The nanobody studied here covers a surface of DsrR, an intracellular sulfur oxidation protein from Gammaproteobacteria, made of several strands, one side of a helix and the adjoining loops. The patch mixes hydrophobic side chains with charged and polar ones.

Target sequence: MFKVTPAAAEQVRNAAKQGGTEGMALRLAAQKHADDTYDYRMGFDEASEDDIRITSKGIEIVMAPEYVPLLDNTTLDFVQLDDGDAQFVFINPDDANYTPPAN

Starting nanobody sequence: EVQLAESGGGLVEPGGSLRLSCAASGRIDYSYAMGWGRQAPGKQRELVATITGFGTAKYVDSVKGRFTISRDNAKNTVYLQMNSLKPEDTAVYYCNALDLLSPPGPRESWGQGTQVTVSS

Computed backbone of the complex, before any changes:
């Protein structure tokens, strides 16, 4: 099941408040390529009647049914880089680009 | 940060139509909310139409049913179709881009504007 960490959930809530999209869901989509790399698409959107709806850490997440199996092992995190910048990352062990944590 | 360039403004009679275009300098992806704002003389700028990265559009009441926002992500372009124009639509129209998920928070860009004048 797709998951969001507490850090990612907080950042999504802050973005929705600052951007005036409170009450919208976080839409996820993905594409898996032949070399087992993934592309991820993420943004705020209104839920559709055909969407699969997931709540994680208080964030409403929507995706078309076709993306559910692609994201089933994926966690959205929000991490700080060495220079103090922060970014969202997709943690997906099925993605060929994924590098597991050293410890 | 994207740079935005508007075009398509001009002088039109009441009841007429105009189509505005906004070209973005970089890729506008799914995290970008795009929009159109306008500023009439002596007034503050107001957003009149917005569209999510997935195509969900919203409008202020004063333009609902008359204006249509659309986006073509392959061309990095956003459009505003304005029909049934009224003198009160006279304003400078600005393209807006907001990267909603940009860390540490949303990043906003505005274009230089294009004049729309609705007059007999």
């Amino acid at each position: 099941m797709f998951k969001v960490t507490p850090a990612a959930a907080e950042q999504v809530r802050n973005a929705a408040k600052q951007g005036g999209t409170e009450g919208m869901a976080l839409r996820l989509a993905a594409q898996k390529h032949a070399d087992d790399t993934y592309d991820y698409r993420m943004g705020f959107d209104e839920a559709s009647e055909d969407d699969i709806r997931i709540t994680s850490k208080g964030i409403e997440i929507v995706m078309a049914p076709e993306y559910v199996p692609l994201l089933d092992n994926t966690t959205l995190d929000f991490v700080q880089l060495d220079d103090g910048d922060a970014q969202f990352v997709f943690i997906n062990p099925d993605d060929a680009n994924y590098t597991p944590p050293a410890n | 940060e994207v740079q935005l360039a508007e075009s398509g403004g001009g002088l039109v009679e009441p009841g007429g139509s105009l189509r505005l275009s906004c070209a973005a300098s970089g890729r506008i992806d799914y995290s970008y909310a795009m929009g159109w704002g306008r500023q009439a003389p002596g007034k503050q700028r107001e957003l009149v139409a917005t569209i999510t990265g997935f195509g969900t559009a919203k409008y202020v009441d004063s333009v609902k049913g008359r204006f249509t926002i659309s986006r073509d992500n392959a061309k990095n372009t956003v459009y505003l179709q304005m029909n049934s124009l009224k003198p009160e639509d006279t304003a400078v129209y600005y393209c807006n881009a907001l990267d909603l998920l940009s860390p540490p928070g949303p990043r906003e860009s505005w274009g230089q504007g294009t004049q729309v004048t609705v007059s007999s």

Residues are numbered sequentially along each chain, not by an antibody scheme. At the start, the binder's CDR1 meets target strand residues R41 and M42, and its CDR2 lies over target R27, M42, G43, D45 and E46. CDR3 reaches from the target's hydrophobic M42, F44 and F88 to its helix between Q11 and G19. All structures and outcomes here are computed predictions, and none has been confirmed by experiment. Each trial makes one mutation in the template, meaning the best design so far, and is compared with it.

What happens when T56→I puts a hydrophobic side chain into the binder's CDR2? The mutation is predicted to weaken binding greatly. T56 hydrogen-bonds to target D45 and rests against E46. Isoleucine touches both, along with target M24, but has no hydroxyl to offer the carboxylate. Binder T52 and S31 also lose their hydrogen bonds, which suggests that the damage spreads beyond one position.

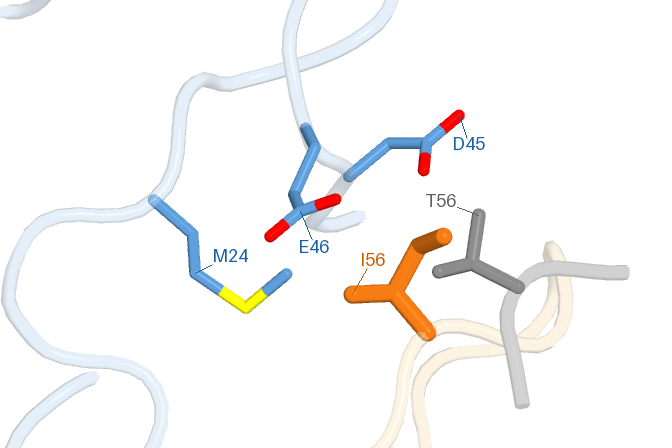
T56→I beside target M24, D45 and E46, with the old side chain in gray, the new one in orange and target residues in blue. Throughout, dashed lines are the polar contacts of just the one model drawn; the text counts only contacts that most of the models share.

How does S31→H in CDR1 fare? This variant is predicted to bind worse. The backbone of S31 hydrogen-bonds to the backbone of target M42, whereas histidine only grazes M42 and G43. Binder Y30 gains a hydrogen bond to target R41, but binder P103 leaves target F78. A larger side chain may keep the two backbones from pairing.

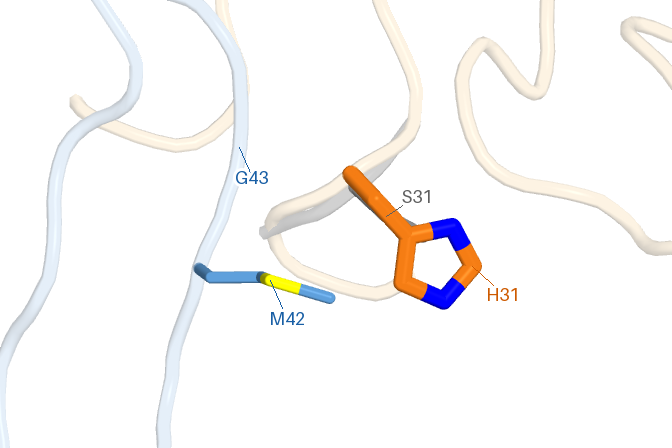
S31→H with target M42 and G43.

What does T56→R do next to the target's acidic D45 and E46? It is predicted to weaken binding. Arginine replaces threonine's hydrogen bond with salt bridges to both acids. However, binder K58 loses its own salt bridge to E46 and binder T52 its hydrogen bond to D45, so the new pairings come with the loss of old ones.

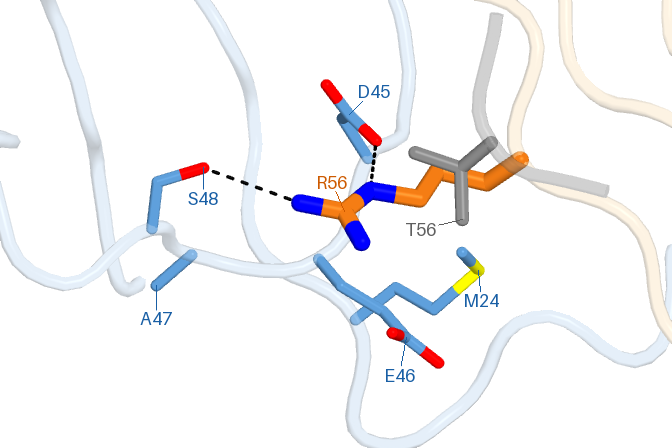
T56→R with target M24, D45, E46, A47 and S48.

What follows from P106→L in CDR3? Binding is predicted to weaken. Proline sits against A15 and Q18 of the target helix, while leucine finds no lasting contact. The binder shifts, bringing its T52 and K58 against target M24 and breaking their polar links to target D45 and E46. Proline's rigid ring may help hold the loop on the helix.

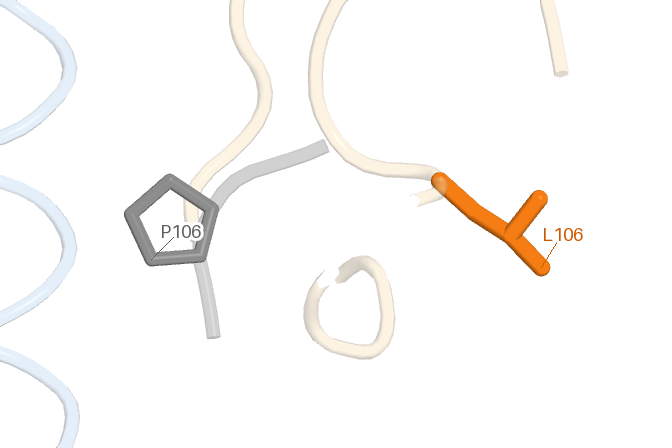
P106→L, with the old binder laid onto the new pose and no target residue near enough to draw.

How does the polar exchange T56→N turn out? The design is predicted to bind worse. Asparagine still hydrogen-bonds to target D45 but gives up the contact with E46. The binder also moves, its L100 trading target G19 and T21 for A15 and its L101 leaving target F44. A hydrogen bond alone apparently cannot replace threonine's fit.

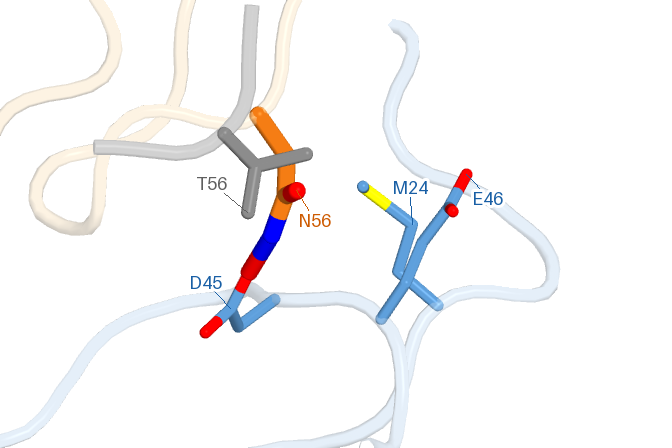
T56→N with target M24, D45 and E46.

What is the effect of a larger hydrophobe in CDR3, L101→W? It is predicted to weaken binding sharply. Leucine nestles against target M42, F44 and F88. Tryptophan keeps these, adds target V12, A15, L26 and G43, and hydrogen-bonds to the M42 backbone. Yet binder S31 loses its own bond to M42, and binder L100 comes away from target G19 and T21. The big ring seems to gain its contacts at its neighbours' expense.

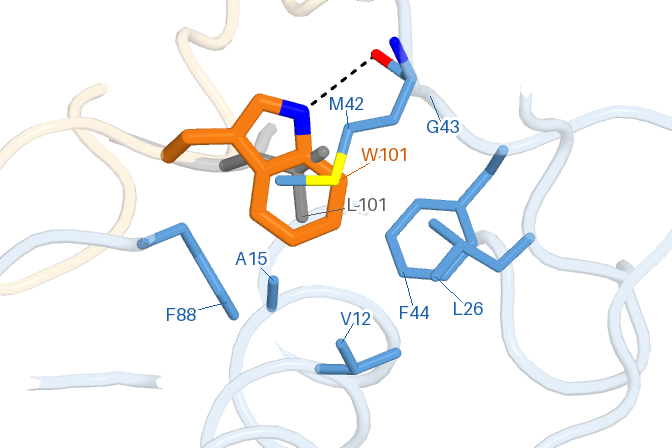
L101→W among target V12, A15, L26, M42, G43, F44 and F88.

How does CDR1 respond to Y30→R? The variant is predicted to bind far worse. Tyrosine lies against target R41, a common pairing of an aromatic ring with arginine. After the mutation the binder cannot be placed reliably on the target. Repulsion between two arginines is a plausible cause, though there are no dependable new contacts to confirm it.

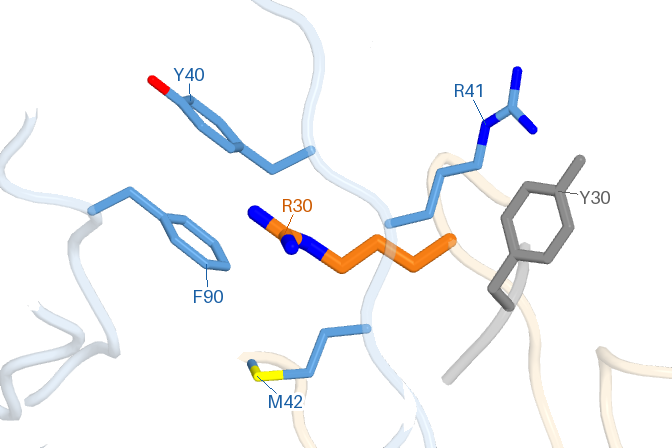
Y30→R laid onto the earlier design's pose, with target Y40, R41, M42 and F90.

What comes of L98→S near the start of CDR3? It is predicted to strengthen binding, and this design becomes the template. Leucine only brushes target G19, serine makes no consistent target contact, and binder L100 also loses touch with G19. The contacts do not explain the gain, which might come from how the loop settles.

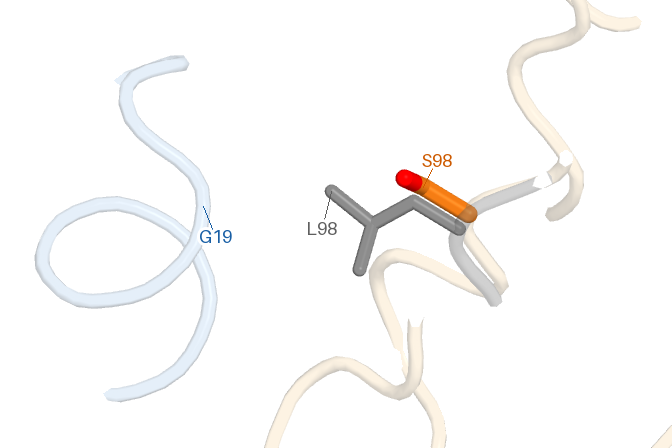
L98→S with target G19.

What if F54→I exchanges CDR2's aromatic ring for a branched chain? Predicted binding is much weaker. In the template, F54 spans target R27, R41, M42, G43 and D45, and with isoleucine no trustworthy arrangement of the complex emerges. Glycine has no side chain, so target G43 probably leaves a shallow floor that suits a flat ring.

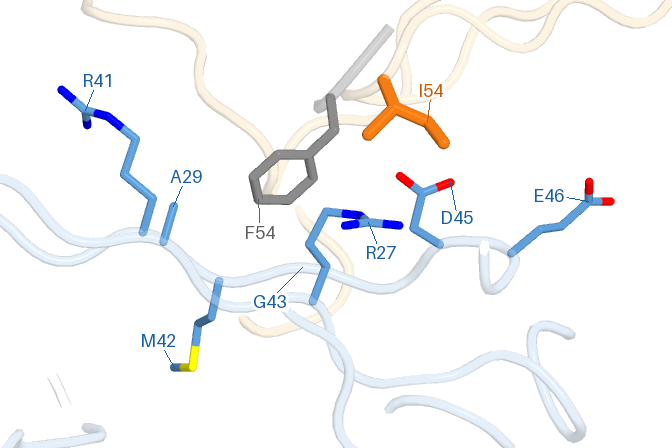
F54→I with target R27, A29, R41, M42, G43, D45 and E46.

How does the longer, more flexible F54→M compare with the template? It too is predicted to bind far worse. The ring's contacts around target G43 give way to an uncertain binding position. Methionine is hydrophobic and close to phenylalanine in size, so those properties appear insufficient without the flat aromatic face.

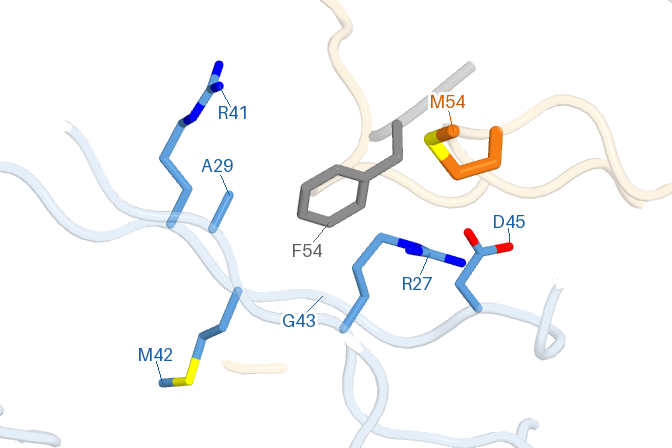
F54→M with target R27, A29, R41, M42, G43 and D45.

What happens when L100→Q makes CDR3 more polar? The design is predicted to bind better, so the template now carries L98→S/L100→Q. Leucine touches target T21 and F44, while glutamine keeps only F44 and adds no hydrogen bond to the target. The contacts give no clear reason, though an amide may suit a partly exposed position while its carbon chain still meets the ring.

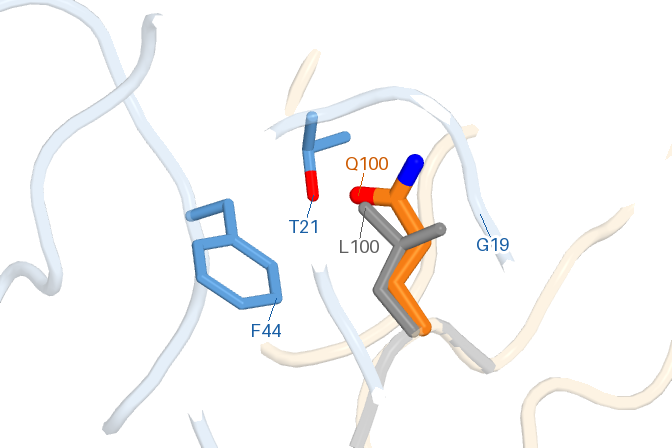
L100→Q with target G19, T21 and F44.

What does adding a side chain through G105→N do in CDR3? Predicted binding is essentially unchanged, and the template keeps glycine. Both residues merely skim target Q18. Binder L101 picks up a contact with target L26, with no evident net benefit.

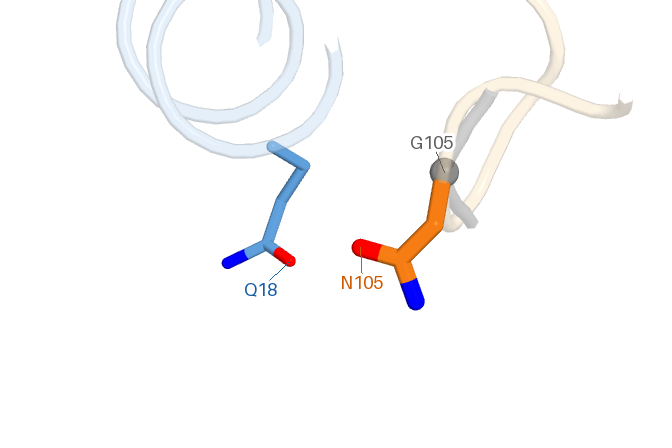
G105→N with target Q18.

How does a positive charge fare in F54→R? The mutation is predicted to weaken binding severely. Phenylalanine's broad contact is replaced by a complex too uncertain to interpret. Arginine could in principle pair with target D45, but it would also lie near target R27 and R41. Like isoleucine and methionine, it lacks the aromatic ring that this spot seems to prefer.

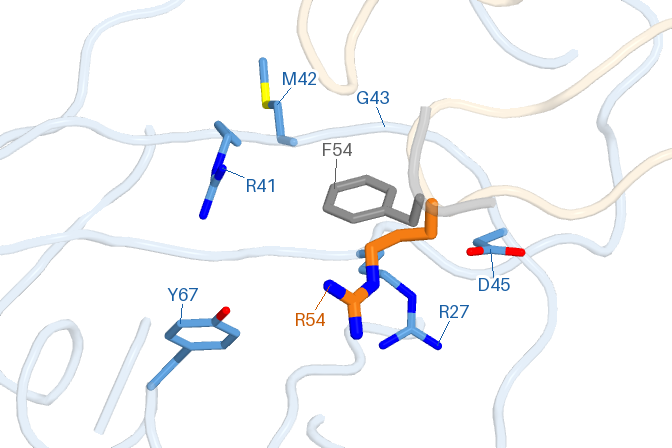
F54→R with target R27, R41, M42, G43, D45 and Y67.

What does T56→R do now that the template carries L98→S/L100→Q? It is predicted to bind far worse. Arginine again trades threonine's hydrogen bond for salt bridges to target D45 and E46, this time with no contacts lost elsewhere. Displaced neighbours therefore cannot account for both arginine trials, and the contacts leave the large drop unexplained. Threonine's compact shape and hydroxyl may matter together.

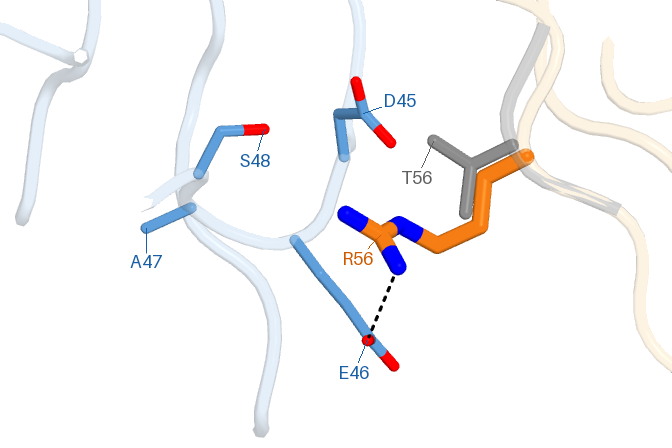
T56→R with target D45, E46, A47 and S48.

And how does F54→I behave in this template? Once more it is predicted to weaken binding greatly. Without the ring across target R27 and the strand around G43, the binder has no dependable placement. The L100→Q mutation in CDR3 does not appear to ease this requirement in CDR2.

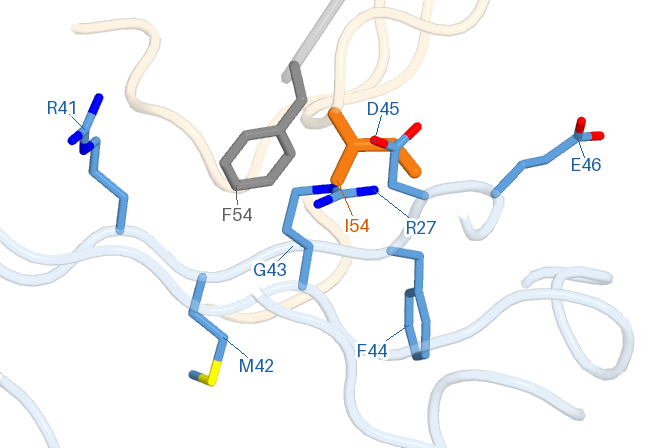
F54→I laid onto the earlier design's pose, with target R27 and R41 through E46.

What results from L101→N, a polar side chain of similar size? The variant is predicted to bind much worse. Of leucine's hydrophobic contacts with target M42, F44 and F88, only F88 remains. As with tryptophan, the new residue hydrogen-bonds to the M42 backbone, binder S31 loses its bond there, and binder Y30 gains one to target R41. Both trials suggest that a hydrogen-bonding side chain here competes with CDR1 for the target strand.

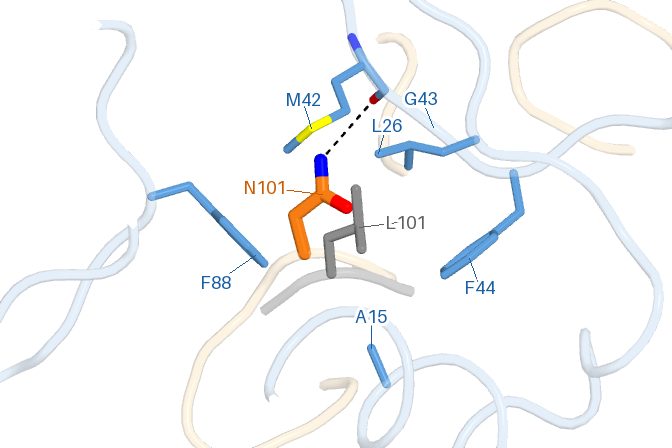
L101→N among target A15, L26, M42, G43, F44 and F88.

How does P106→N play out against the target helix? It is predicted to weaken binding. Proline now rests on target A15, Q18 and G19, and asparagine exchanges those contacts for a hydrogen bond to the Q18 backbone. Binder L101 reaches target L26, but binder P104 loses its backbone hydrogen bond to target Q11. As with leucine, the result fits a role for proline in shaping the loop.

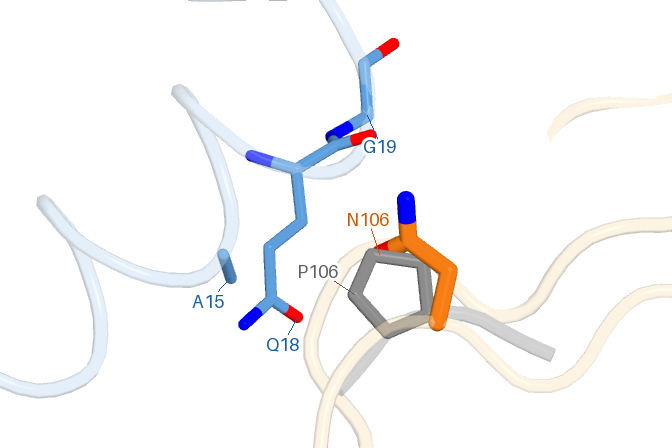
P106→N with target A15, Q18 and G19.

What is the effect of removing a CDR3 hydroxyl with S102→A? The design is predicted to bind better, and the mutation joins the template. Neither serine nor alanine touches the target consistently, so contacts offer no explanation. Alanine might favor a loop shape that presents the neighbouring binder residues L101 and P103.

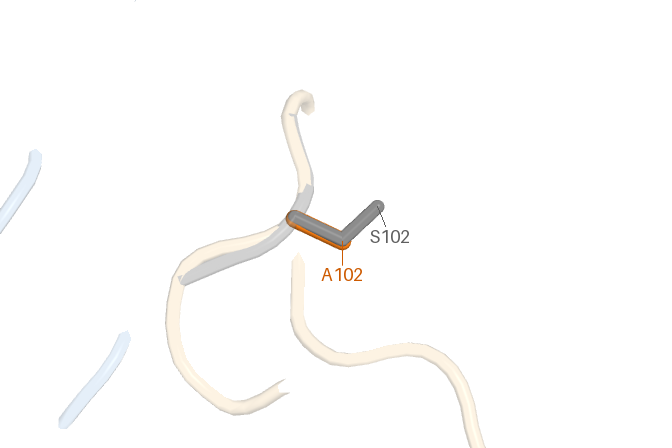
S102→A, with no target residue near enough to draw.

What does S31→M do in CDR1? It is predicted to weaken binding greatly. Methionine leans on target M42, but serine's backbone hydrogen bond to that residue disappears. Histidine loses the same bond, which suggests that this position must stay small for the backbones to meet.

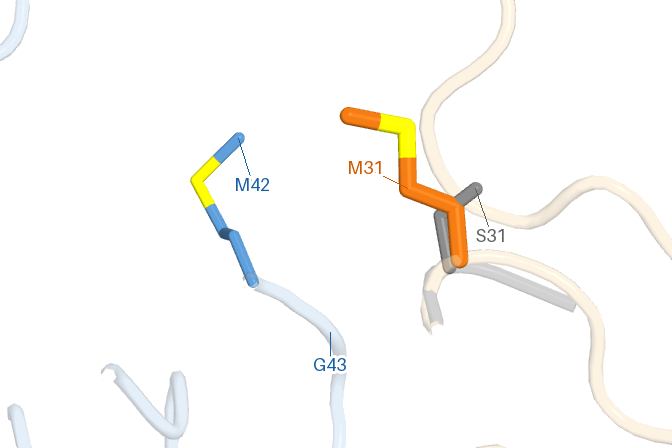
S31→M with target M42 and G43.

The best design overall carries L98→S/L100→Q/S102→A. It is predicted to bind far better than the starting nanobody, and its interface is modelled with confidence.

Final nanobody sequence: EVQLAESGGGLVEPGGSLRLSCAASGRIDYSYAMGWGRQAPGKQRELVATITGFGTAKYVDSVKGRFTISRDNAKNTVYLQMNSLKPEDTAVYYCNASDQLAPPGPRESWGQGTQVTVSS

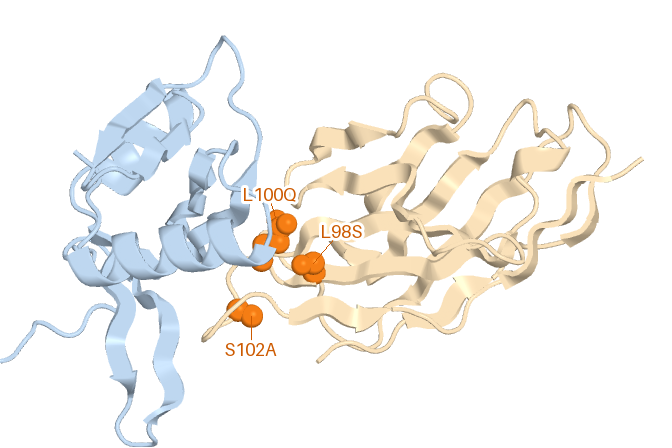
The whole final complex, with the target in pale blue, the binder in pale orange and the side chains of L98→S/L100→Q/S102→A as orange spheres.

For this face of DsrR, the predictions favor a binder that fits closely along the target from R41 to E46. In CDR1, that means aromatic Y30 against target R41 and small S31 pairing with the backbone of target M42. In CDR2, it means the ring of F54 over target G43, the hydroxyls of T52 and T56 at target D45, and the positive charge of K58 at target E46. In CDR3, medium-sized, nonpolar L101 covers target M42, F44 and F88, while binder P103 meets target F78 and A86, and binder P104 and P106 hold the helix.

The predicted gains come from CDR3 positions with little target contact: small, polar serine at 98, glutamine at 100 and alanine at 102. The predictions disfavor arginine at binder positions 30, 54 and 56, bulk at 31, a nonaromatic residue at 54, an oversized or polar one at 101, and the loss of T56 or P106. They favor preserving the existing backbone pairing and close fit over adding contacts or salt bridges for their own sake.